The target was a dTTP/UTP pyrophosphatase from Bacteroidota, possibly a single domain of it. Its binding site comprised a helical face, a neighboring strand and adjoining loops. The binder was a nanobody, numbered sequentially. All structures and binding effects reported here, however plausible, were computed rather than measured.

Target sequence: MKTILTNKKIILGSKSPRRQELLKGLDIDFEIRTKDVNEDFPAELPDNKVASFLAEKKATAFKEDLNQNELLITSDTTVLINNKVLNKPANKIEAISMLKMLSGNVHHVISGVCIMDHHKKVVFDDITEVHFKHLSDDEISHYIDKYQPFDKAGSYGVQEWIGYAAVYKLVGSFYTVMGLPVHKVYETLKNW

Starting nanobody: QVQLVETGGGLVQAGGSLRLSCAASGSISSIQATGWFRQAPGKEREFVATISWSGDDTYYADSVKGRFTISRDNGKNMVYLQMHSLKPEDTAIYYCAADYISGVIDDESYSYWGQGTQVTVSS

The starting design engaged the site mainly through CDR3, with support from CDR1 and CDR2. Each variant was built on and compared with the template, the best design up to that point.

With Y59E in CDR2, the modelled complex seemed much more loosely bound. Y59 had only grazed target K120, and the variant could not be placed reliably. So slight a contact did not explain the loss, especially as glutamate might have complemented the lysine.

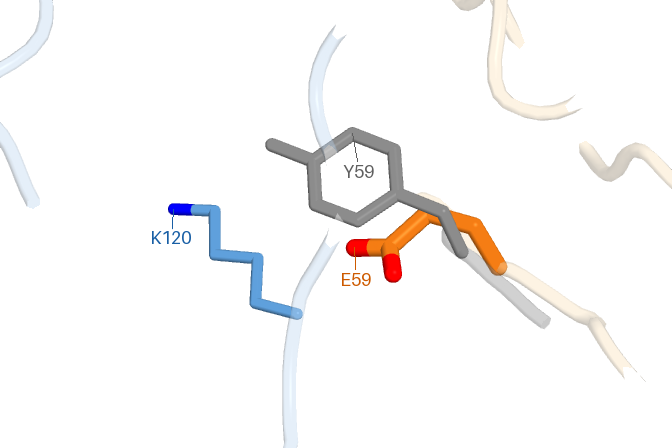
Y59E beside target K120, with the old side chain gray, the new one orange and target residues blue. Only one of the repeated predictions is pictured each time, with dashes for its possible hydrogen bonds; the discussion ignores those that don't recur across predictions.

The binder bearing S102T/G103I in CDR3 fell far below the template in predicted binding. S102 had hydrogen-bonded to target K121, and G103 had paired backbone to backbone with target V123. No dependable pose emerged; branched side chains may have crowded this close approach to the strand.

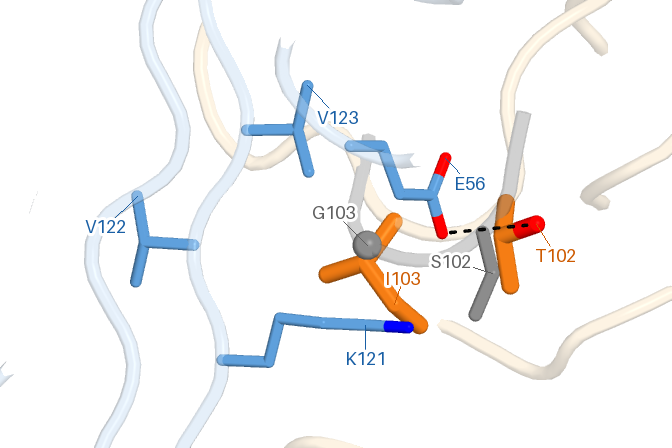
S102T/G103I with target E56 and K121–V123.

For I101R/G103L, predicted binding moved sharply downward. I101 had nestled among target K49, S52, F53, E56 and V123, a partly nonpolar patch plausibly ill-suited to arginine. Glycine 103 was also replaced, however, and the uncertain pose left the cause unresolved.

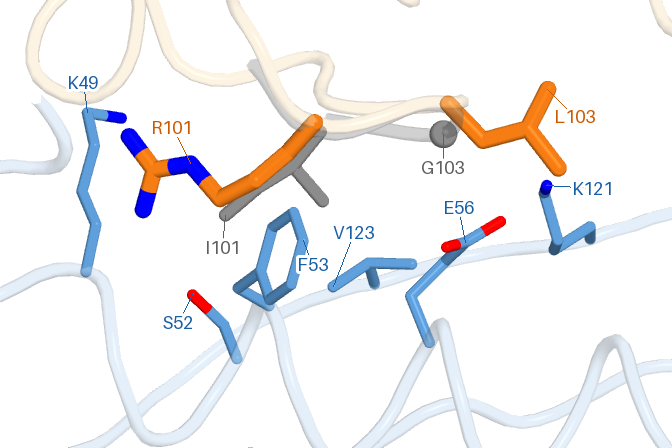
I101R/G103L overlaid on the template pose, with target K49, S52, F53, E56 and V123.

The S30N/Y59D variant was expected to bind far less tightly than the template. In CDR1, S30 had rested against target P42 and E44 and hydrogen-bonded to the latter. Whether asparagine could do likewise was unclear without a reliable pose, and removing Y59 might alone have sufficed.

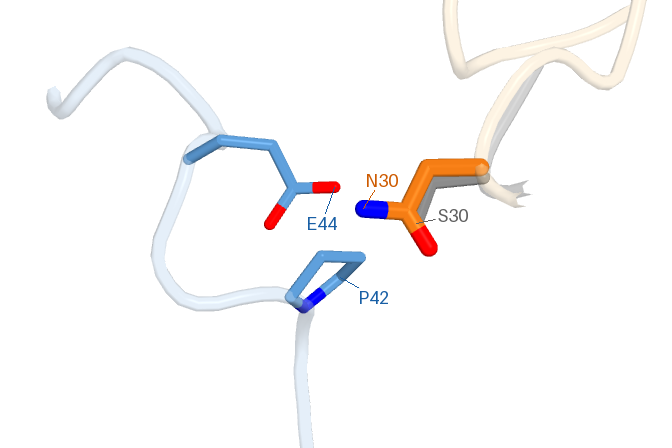
S30N overlaid on the template pose, with target P42 and E44.

With G103S/S111G, the predicted association loosened greatly, and its geometry was undefined. Binder S111 had merely brushed target P46 and K49. Even a small side chain at 103 may have disturbed the backbone bond to V123, although the new glycine could also have made CDR3 too flexible.

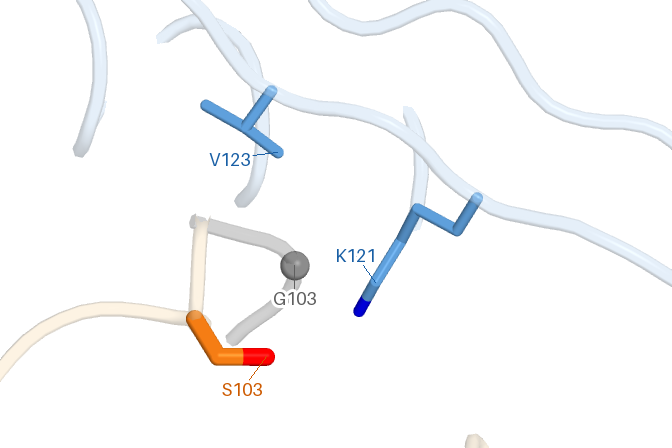
G103S overlaid on the template pose, with target K121 and V123.

The binder bearing D57E/Y59D underperformed the template in the prediction. CDR2 residue D57 had formed a salt bridge with target K63. Glutamate kept the charge but lengthened its reach, while Y59 again lost its ring; no trustworthy pose showed whether the bridge survived.

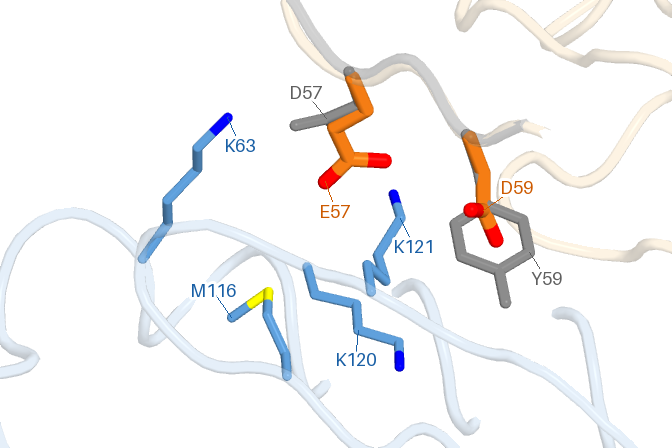
D57E/Y59D overlaid on the template pose, with target K63, K120 and K121.

Y59T/Y110M lowered computed binding steeply and left the orientation uncertain. Y110, in CDR3, had made no persistent target contact. Neutral and acidic replacements of Y59 had now both accompanied losses, suggesting that its aromatic bulk mattered.

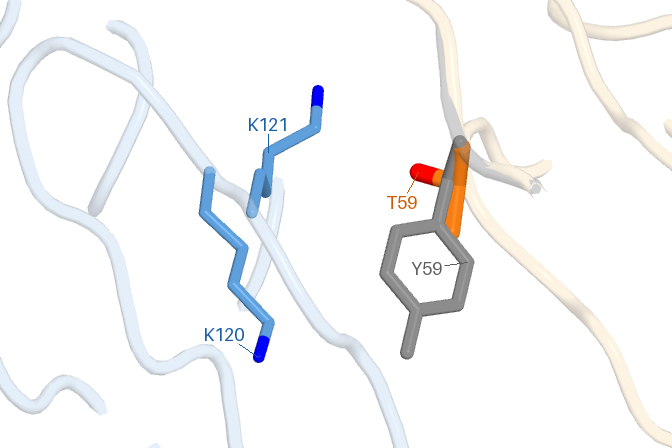
Y59T overlaid on the template pose, with target K120 and K121.

The D99Q/V104W variant was predicted to bind much more weakly, with no settled pose. In CDR3, D99 had formed a salt bridge with target K49, and V104 had lain against target V123. Glutamine removed the charge and tryptophan added considerable bulk, either of which could have been responsible.

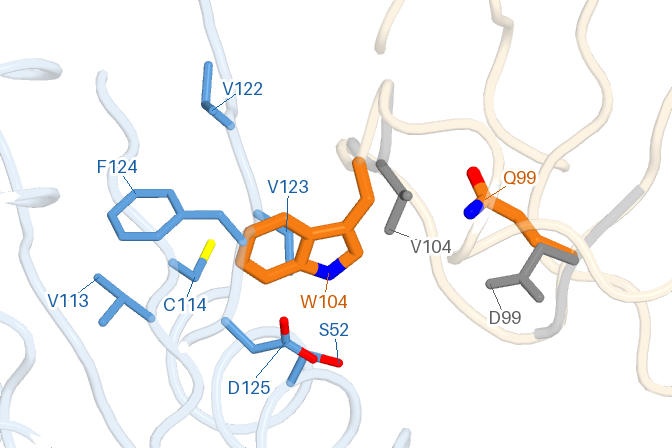
D99Q/V104W overlaid on the template pose, with target S52 and V122–D125.

With S109R in CDR3, the modelled complex seemed far less stable. S109 had made a backbone hydrogen bond to target K49. The arginine could not be located with confidence, but a positive charge near that lysine may have been unfavorable.

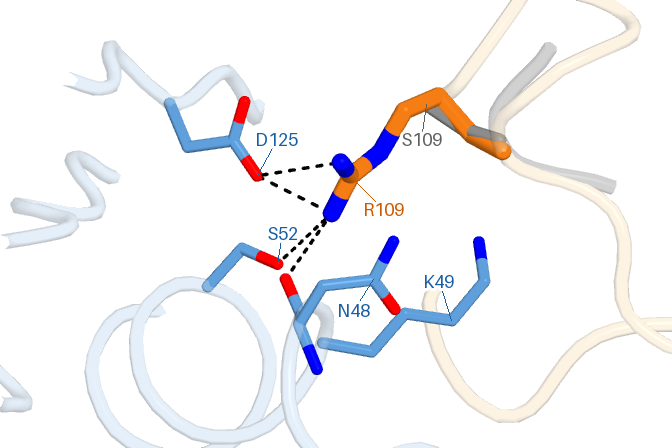
S109R with target N48, K49, S52 and D125.

The V104T/S109R binder also trailed the template in predicted binding. Threonine put a hydroxyl into the nonpolar contact with target V123. The deficit was smaller than with S109R alone, a difference the unresolved pose could not explain.

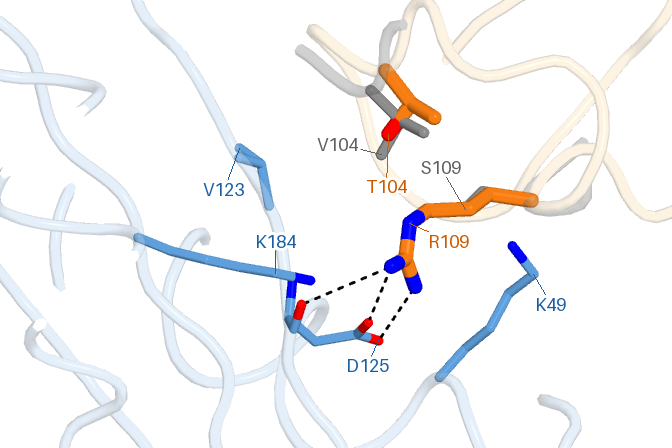
V104T/S109R with target K49, V123 and D125.

For D56R/G103E, computed binding dropped heavily, and no credible pose was found. Binder D56, in CDR2, had lacked a stable contact, whereas G103 had bonded to target V123. Every replacement of this glycine had coincided with a large loss, suggesting little room for a side chain, though none was tested alone.

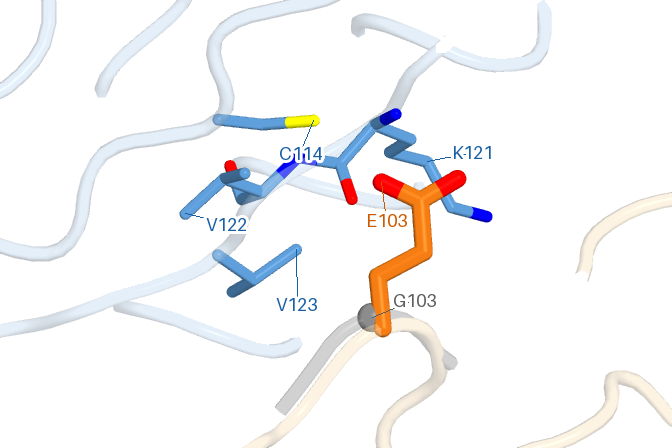
G103E overlaid on the template pose, with target C114 and K121–V123.

The D57L variant was expected to bind less tightly than the template, and its placement was uncertain. Leucine resembled aspartate in shape but could not form the salt bridge to target K63, implying that the charge contributed.

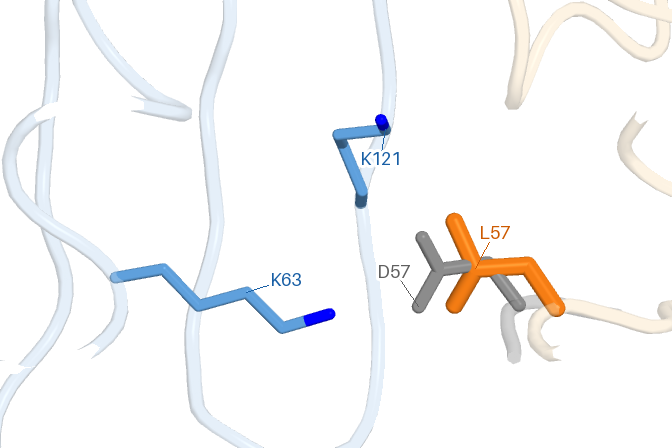
D57L with target K63 and K121.

With D106P in CDR3, the modelled complex seemed much more tightly bound. D106 had made no lasting contact, and proline only lightly touched target V123 and F124. The larger changes were nearby: binder V104 gained backbone hydrogen bonds with target K121 and V123, and binder I105 settled against V123. Meanwhile, binder Y100 lost its packing with target E44, as did I101 with K49. Proline restricts backbone motion and probably held the loop in a shape suited to strand pairing. This variant became the template.

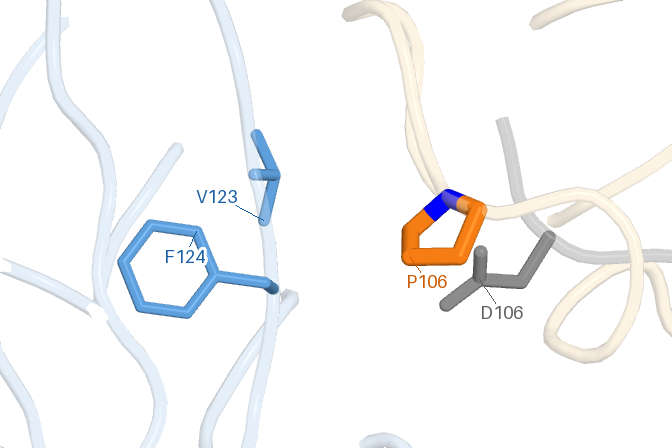
D106P with target V123 and F124.

The binder bearing S102F/V104I outperformed that template in predicted binding. F102 packed against target K121, where serine had offered a hydrogen bond; aromatic rings can lie well along lysine's hydrocarbon stem. I104 kept the backbone pairing and added packing with target K120 and V122. Binder I101 gained packing with target K49 and E56, while binder S29 lost a hydrogen bond to target E44. Broader nonpolar contact plausibly explained the improvement, though neither mutation was isolated. Both were carried forward.

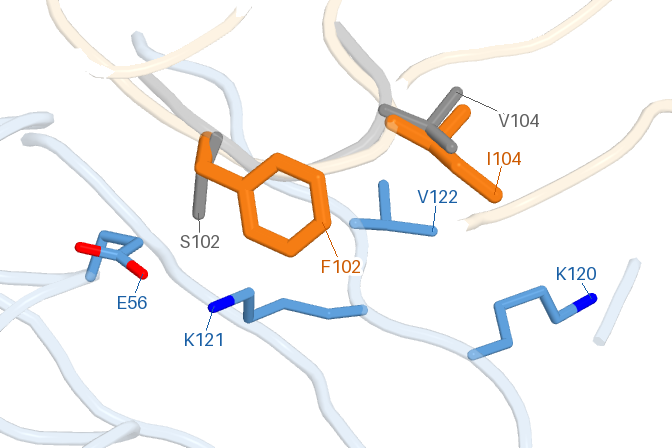
S102F/V104I with target E56 and K120–V122.

For S109M/Y110M, predicted binding moved upward. M109 preserved the backbone hydrogen bond to target K49 and reached target F124 and D125, offering length without arginine's charge. M110, like the tyrosine, made no consistent contact. The new packing was a plausible cause, but an indirect effect of Y110M could not be excluded. Both mutations were retained.

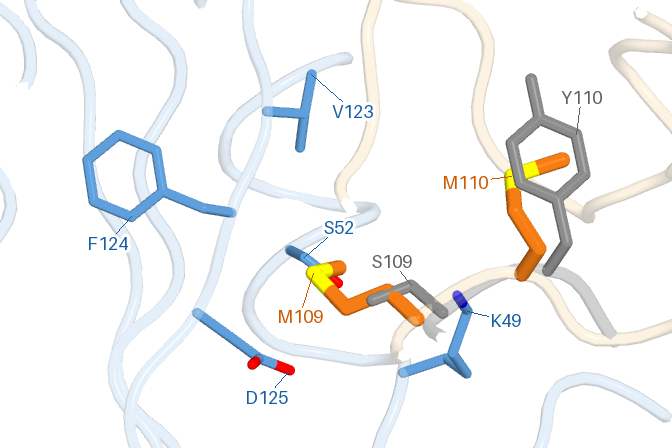
S109M/Y110M with target K49, S52 and V123–D125.

The best design overall was S102F/V104I/D106P/S109M/Y110M, which had a confidently modelled interface and was predicted to bind far better than the starting nanobody.

Final sequence: QVQLVETGGGLVQAGGSLRLSCAASGSISSIQATGWFRQAPGKEREFVATISWSGDDTYYADSVKGRFTISRDNGKNMVYLQMHSLKPEDTAIYYCAADYIFGIIPDEMMSYWGQGTQVTVSS

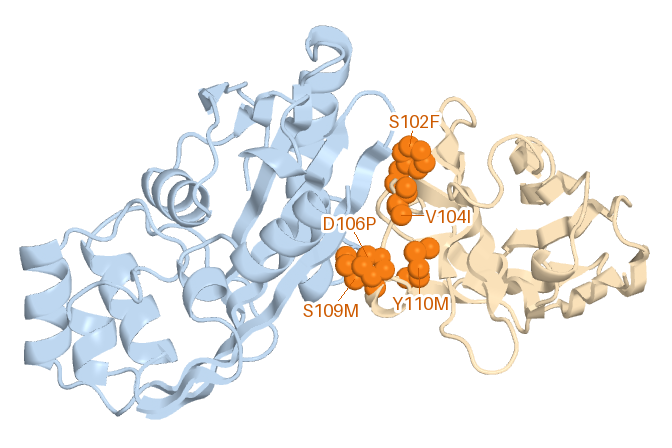
The final complex, with the target pale blue, the binder pale orange and mutated side chains as orange spheres.

For this target, the predictions favored a CDR3 that paired its backbone with strand residues K121 and V123 and covered the surrounding surface with nonpolar side chains. On the binder, that meant proline at 106, a medium-sized aliphatic residue at 104, phenylalanine at 102 and methionine at 109, with glycine kept at 103. I101 packed between the target's helix and strand, and Y100 covered target L45 and P46. Aspartates at 57 and 99 matched target K63 and K49, S30 hydrogen-bonded to target E44, and Y59 ultimately lay against target H119–K121.

The predictions argued most directly against glutamate at 59, arginine at 109 and loss of the charge at 57. Evidence from paired mutations also cautioned against other small replacements of Y59, any side chain at 103, arginine at 101, neutralizing D99 and tryptophan at 104.